# Reshaping a nanobody against a bacterial 4-fold beta flower domain-containing protein

Target sequence: MVKIDGNNVYRGAEKIGFISGNYIYDQDGDKAGYFEDNYIYDREGNRQAYIQEDYLESYSGSSSKVSLDKINESVEGGVLSEIGRCAVYLLLGD

Starting nanobody: QVQLVESGGGLVQAGGSLRLSCAASGATSITLAYTWFRQAPGKEREFVAAVIVIGGSTTYLPSVKGRFTISRDNAKNTVYLQMSSLKPEDTAVYYCGGGRKLFSKSPGSVDYWGQGTQVTVSS

The predicted pose of the binder on its target:
Amino acid sequence: MVKIDGNNVYRGAEKIGFISGNYIYDQDGDKAGYFEDNYIYDREGNRQAYIQEDYLESYSGSSSKVSLDKINESVEGGVLSEIGRCAVYLLLGD
Amino acid sequence: QVQLVESGGGLVQAGGSLRLSCAASGATSITLAYTWFRQAPGKEREFVAAVIVIGGSTTYLPSVKGRFTISRDNAKNTVYLQMSSLKPEDTAVYYCGGGRKLFSKSPGSVDYWGQGTQVTVSS
Repeated sequence: MVKIDGNNVYRGAEKIGFISGNYIYDQDGDKAGYFEDNYIYDREGNRQAYIQEDYLESYSGSSSKVSLDKINESVEGGVLSEIGRCAVYLLLGD
Repeated sequence: QVQLVESGGGLVQAGGSLRLSCAASGATSITLAYTWFRQAPGKEREFVAAVIVIGGSTTYLPSVKGRFTISRDNAKNTVYLQMSSLKPEDTAVYYCGGGRKLFSKSPGSVDYWGQGTQVTVSS
């Protein structure tokens, strides 16, 4: 489980990244990826996942989908859109 | 369940090369990224390299960039770490990791670990 406090993302006491606009950065300040509309992209602009109905789905197939309820249990706090919370889950971890 | 088995470690002289392999088996279709970490005696696990399955995007520890190359053979479910220009400071146990995340420089974000393979670089 990770916690969003302001723009910062923590696992326990460790800052593991941060959010700036629609971009997600790791603890070193390197871009991990971004979200736009209902899609999540890696830092090279490859489309990696999307929200469909109640699931976050990856383009690798249906076995890679995760319910939005599980993501909401795994990502605590912050004021983010549904796709933004999914981006934190996918790009930084839970 | 995903199982990871590393191989290819050994003793090599400085300036030499090694190719590590990580064979993935089980429910591998759920894995979104593979990583290599290393751990020297008395130190914490250190991120070395990662590759994202879709699109093949890679990330490297700055000190190994240009010397190490991570790659994946999708047909064999095998991840490689080609190491060149090896230095004594590269001596460590190398661990393959994988997970349902696209980006994982933190060991805490890795879902599956291998048992590790020893790399020793002599001067």

The site on this beta flower protein combined an acidic patch (D26, D28, D30), a polar stretch from D42 to Q48, a serine-rich segment from S58 to S64, and a hydrophobic helix end (Y89 to L92), along with R11 and D94. Both chains are numbered sequentially, without an antibody numbering scheme. All structures and binding outcomes here are predictions, with no experimental measurements behind them.

## I54T/R100L/S106D

In the starting binder, I54 of CDR2 lay against target Q48, Y59 and S60. In CDR3, R100 grazed the target and S106 hydrogen-bonded to target R11. Adding I54T/R100L/S106D was predicted to make binding far weaker.

No reliable pose emerged. The smaller T54 may have given up packing, but its effect could not be separated from the others.

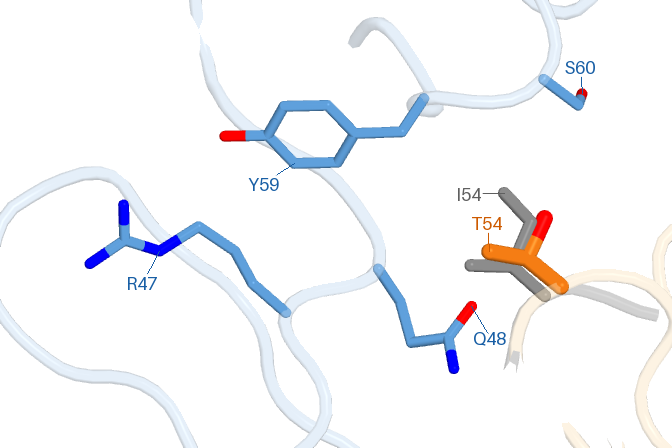
I54T laid onto the starting pose near target R47, Q48, Y59 and S60, with the old side chain gray, the new one orange and target residues blue. Dashes in these pictures mark polar contacts in a single prediction; only those that persist from model to model count as bonds in the text.

## T59E/G108W/S109D

Binder T59 hydrogen-bonded to target R43, G108 skimmed target R11, and S109 bonded to both R11 and the target's L92 backbone. Together, T59E/G108W/S109D greatly worsened modelled binding.

The variant could not be placed with confidence. Acidic side chains near arginines might seem complementary, but tryptophan may have crowded the loop, and aspartate cannot donate a hydrogen bond as serine does.

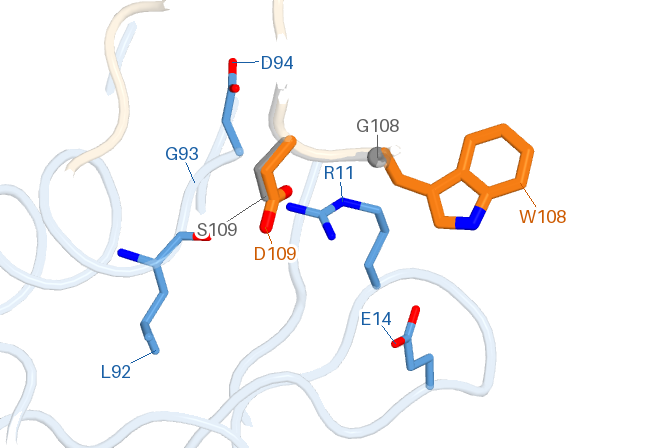
S109D and G108W laid onto the starting pose near target R11, E14, L92 and D94.

## T59Q/L102G

Binder T59 bonded to target R43, while binder L102 nestled against target Q48, L90 and L91 and paired its backbone with that of L90. With T59Q/L102G, computed binding went down sharply.

The pose was uncertain. Glycine removes the hydrophobic side chain and loosens the backbone, either of which could have unseated CDR3.

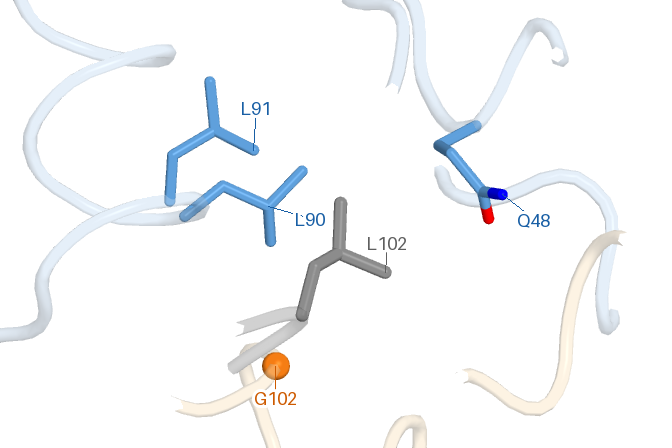
L102G laid onto the starting pose beside target Q48, L90 and L91.

## S29N/L102G/S106P

Binder S29 in CDR1 hydrogen-bonded to target S63 and S64, L102 sat against the target helix, and S106 bonded to target R11. Adding S29N/L102G/S106P was expected to make binding much weaker.

No dependable complex was obtained. L102G, shared with the previous variant, was a plausible cause, although proline also removed the hydroxyl at position 106.

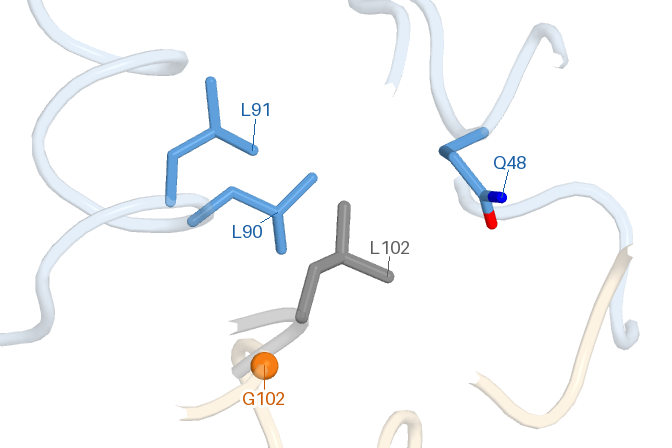
L102G from this variant, overlaid on the starting pose with target Q48, L90 and L91.

## T59D/L102V

Consider T59D/L102V, which altered the binder's contacts with target R43 and with target Q48, L90 and L91. It worsened predicted binding by a wide margin.

The model found no convincing placement. Valine is hydrophobic but shorter than leucine and branched nearer the backbone, so shape may have mattered, though T59D could also have contributed. The starting design remained the running best.

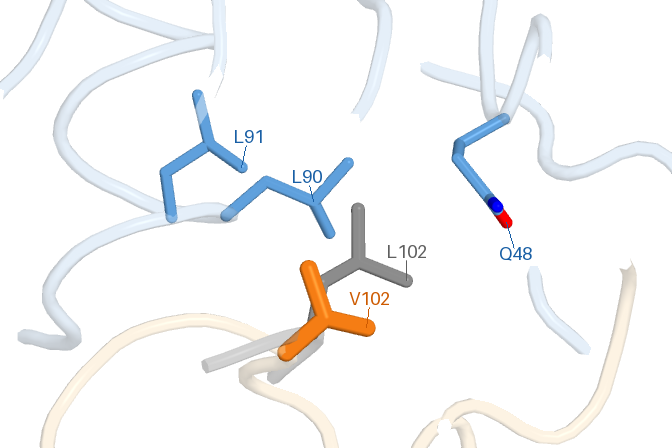
L102V laid onto the starting pose beside target Q48, L90 and L91.

## K101H/S104A/G108S

Binder K101 lay along target Y89, G93 and D94, forming a salt bridge with D94. Binder S104 had no steady partner, and G108 skimmed target R11. With K101H/S104A/G108S, predicted binding went up, and this variant became the running best.

H101 kept the packing without the salt bridge, while A104 brushed target L92 and S108 brushed R11. Binder S57 gained a hydrogen bond to target R43, whereas binder K105 and S109 lost their bonds to target D30 and L92, respectively. These contacts did not readily explain the gain, but they suggested that the salt bridge at position 101 was dispensable.

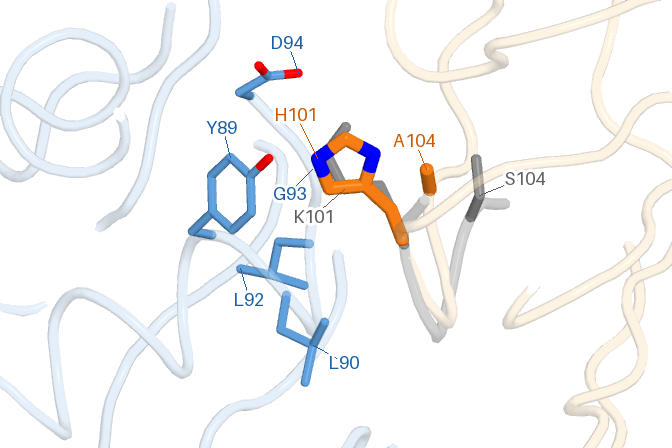
K101H and S104A beside target Y89, L90, L92, G93 and D94.

## I52V/I54N

In the running best, I52 lightly touched target D42 and Q48. I54 rested on target Y59 and S60, its backbone bonded to Q48. Adding I52V/I54N was predicted to make binding far tighter, and both substitutions were carried forward.

N54 kept the backbone bond, packed against Q48 and hydrogen-bonded to the backbone of target R47, while V52 only grazed Q48. Binder S57 exchanged its bond to target R43 for bonds to D42 and E44, and binder K105 settled against target Q27. An amide probably suited this polar stretch better than a hydrocarbon, although the smaller V52 may also have helped CDR2 settle.

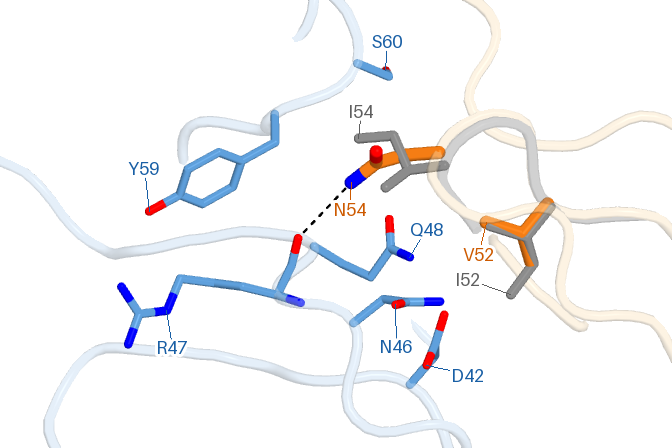
I54N and I52V among target D42, R47, Q48, Y59 and S60.

## N54F/H101G/L102V

Binder N54 engaged target R47 and Q48, and L102 lay against the target helix. Binder H101 by now hydrogen-bonded to target D94 and the Y89 backbone. The combination N54F/H101G/L102V severely worsened computed binding.

No trustworthy pose remained. The substitutions removed hydrogen-bonding side chains from CDR2 and CDR3 and shortened the leucine, so several losses may have compounded.

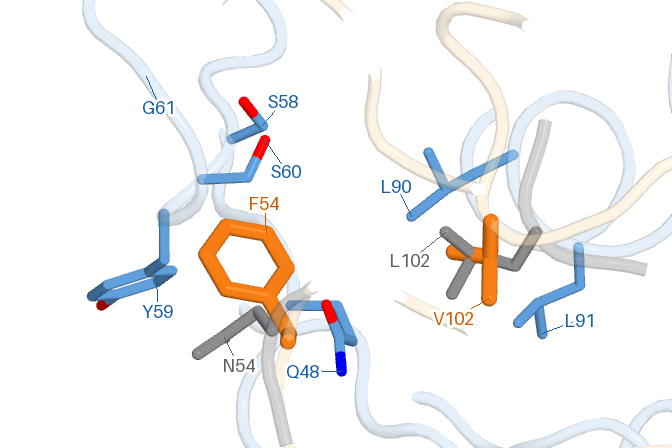
N54F and L102V laid onto the earlier pose near target Q48, Y59, S60, L90 and L91.

## I30R/L102P

Binder I30 made only glancing contact with target S63 and S64, whereas L102 was paired backbone to backbone with target L90. With I30R/L102P, modelled binding fell steeply.

The placement was unreliable. Proline lacks a backbone amide hydrogen and restricts loop shape, making it a likely poor substitute in that pairing, though I30R was not tested separately.

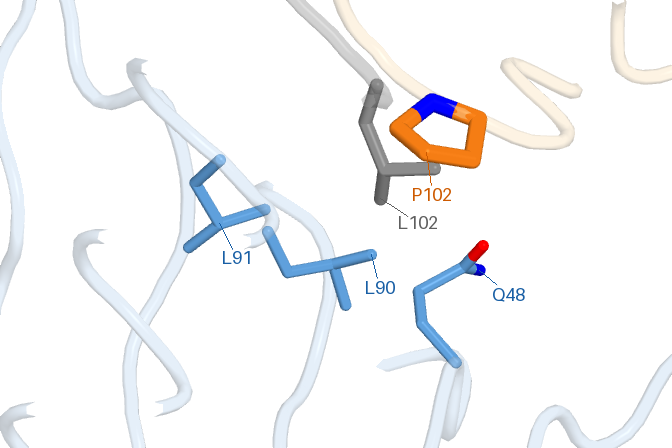
L102P with target Q48, L90 and L91.

## I30L/L32N/H101I

Binder I30 skirted target S63 and S64, L32 leaned on target S58, and H101 both packed and hydrogen-bonded at target Y89 and D94. Adding I30L/L32N/H101I was expected to weaken binding greatly.

L30 stayed peripheral, and N32 bonded to target S60. I101 packed against target L92 and G93 without histidine's hydrogen bonds, while binder R100 took up contacts with Y89 and D94. Binder P62 lost its contact with target D28. The loss of polar bonding at position 101 may have outweighed the new interactions.

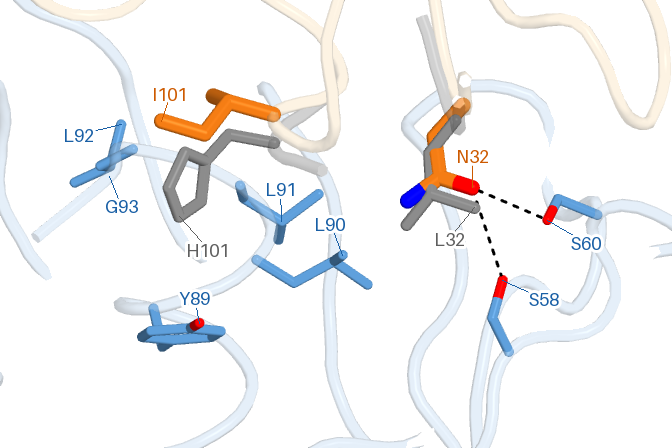
H101I and L32N with target S58, S60, Y89, L92 and G93.

## S57N/L102M/K105R

Consider S57N/L102M/K105R. Binder S57 bonded to target D42 and E44, L102 fitted against the target helix, and K105 formed salt bridges with target D26 and D28. The substitutions made predicted binding far worse.

No clear pose was found. Each substitution preserved its broad chemical class, suggesting that side-chain geometry mattered in at least one of these positions.

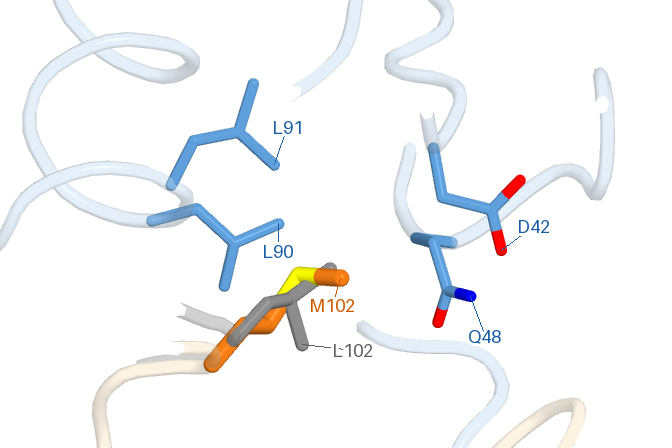
L102M with target D42, Q48, L90 and L91.

## S29N/F103T

Binder S29 now only brushed the target's serines. Binder F103 lay on target A32 and shared a backbone hydrogen bond with target L91. With S29N/F103T, computed binding dropped sharply.

N29 remained marginal, while T103 still touched A32 and bonded to the L91 backbone, though no longer backbone to backbone. Polar contacts appeared elsewhere, but packing against target Q27 and D28 disappeared. Threonine probably could not replace the broad aromatic surface.

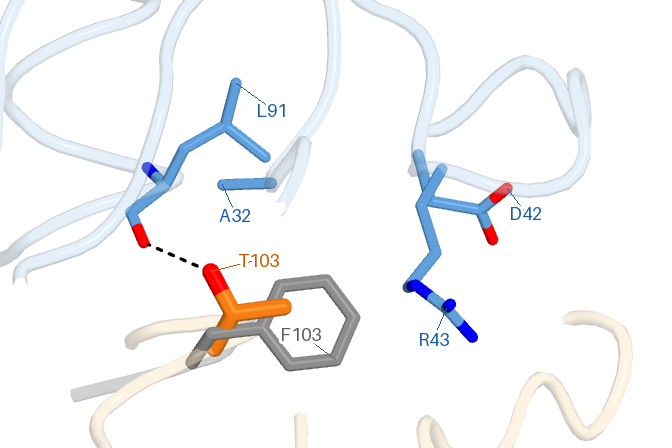
F103T with target A32, D42, R43 and L91.

## T59Y/S109N

Binder T59 lightly touched target D26 and R43, and S109 hydrogen-bonded to target R11. Adding T59Y/S109N was predicted to make binding weaker.

Y59 packed against target A32 and R43 and bonded to their backbones. N109 retained R11 and reached target G93 and D94. However, binder T58 lost its backbone bond to R43, and H101 lost its bond to target Y89 and its packing with D94. The larger side chains seemingly gained contacts at their neighbours' expense.

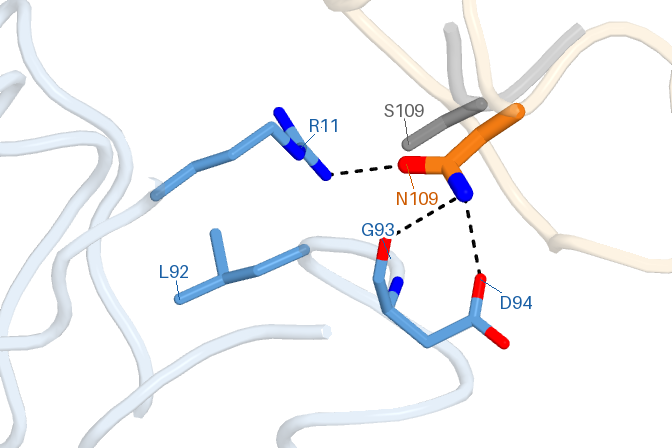
S109N with target R11, L92, G93 and D94.

## A104I/K105H

Binder A104 grazed target L91 and L92, while K105 bridged target D26 and D28 and lay against Q27. The pair A104I/K105H greatly worsened modelled binding.

The variant had no well-defined pose. Histidine, shorter than lysine and mostly neutral, probably served the acidic patch poorly, and isoleucine may have crowded the helix end.

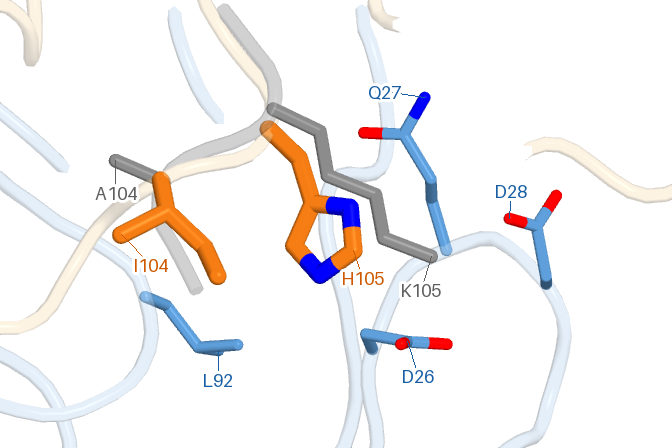
K105H and A104I laid onto the earlier pose near target D26, Q27, D28 and L92.

## T31V/V110I

Neither binder T31 in CDR1 nor V110 in CDR3 touched the target consistently. With T31V/V110I, predicted binding went up, and this variant became the running best.

Neither new residue made steady contact either, so the contacts offered no explanation. Better support of the loops from within the binder was one possibility.

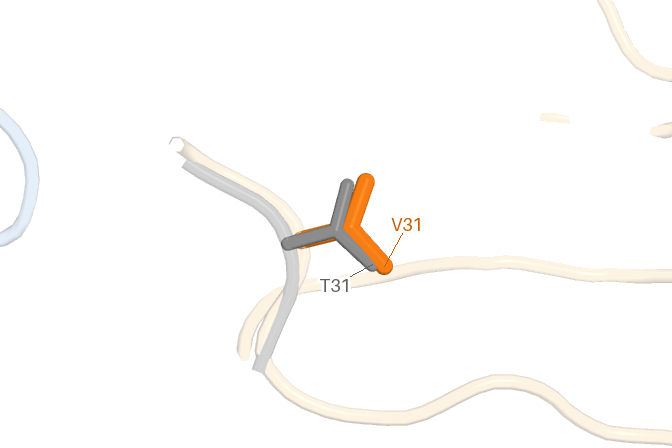
T31V, with no target residue close enough to be drawn.

## A104S/S109A

Binder A104 lay at the edge of target L91, L92 and G93, and S109 hydrogen-bonded to target R11. Adding A104S/S109A was expected to make binding weaker.

S104 bonded to the target's L92 backbone, but A109 lost the bond to R11. Binder R100 engaged target Y89 and D94 while approaching the like charge of target K70. Binder S29 and K65 lost their bonds to target S64 and D30, respectively. The missing hydroxyl at position 109 was thus one plausible cause among several.

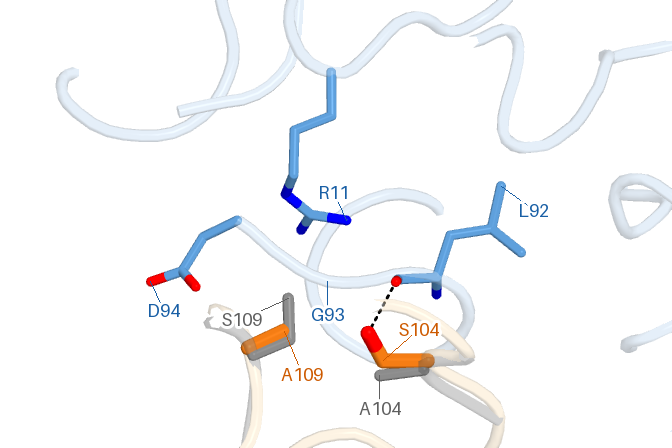
A104S and S109A with target R11, L92, G93 and D94.

## The overall best design

The best design carried T31V/I52V/I54N/K101H/S104A/G108S/V110I and was predicted to bind far better than the start, with a confidently modelled interface.

Final sequence: QVQLVESGGGLVQAGGSLRLSCAASGATSIVLAYTWFRQAPGKEREFVAAVVVNGGSTTYLPSVKGRFTISRDNAKNTVYLQMSSLKPEDTAVYYCGGGRHLFAKSPSSIDYWGQGTQVTVSS

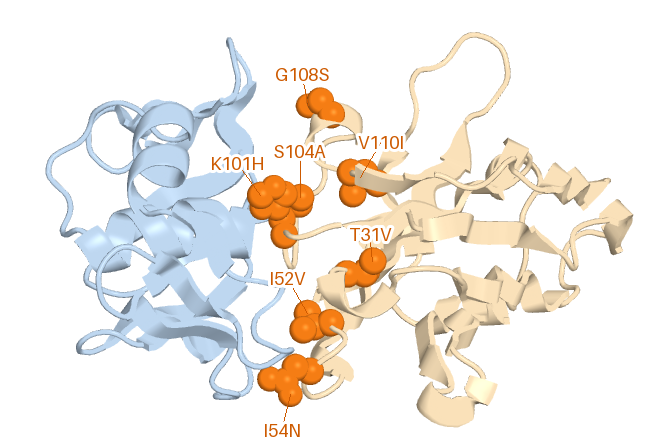
The whole final complex, with the target pale blue, the binder pale orange and side chains that differ from the start as orange spheres.

## What this target wants from a binder

The predictions favored a CDR3 fitted to the target's helix end. Binder L102 and F103 supplied hydrophobic bulk and backbone pairing with target L90 and L91, and H101 combined packing with hydrogen bonds to target Y89 and D94. A lysine at binder position 105 met target D26 and D28, while serines at 108 and 109 met target R11.

In CDR2, they favored compact polar side chains: N54 for target R47 and Q48, S57 for target D42 and E44, and T59 for target R43. Away from the interface, the more hydrophobic pair V31 and I110 was also preferred.

The predictions disfavored every variant that replaced binder L102, F103, K105, T59 or S109, even when new contacts appeared. Because substitutions always came in groups, these are positions to treat cautiously rather than individually proven requirements.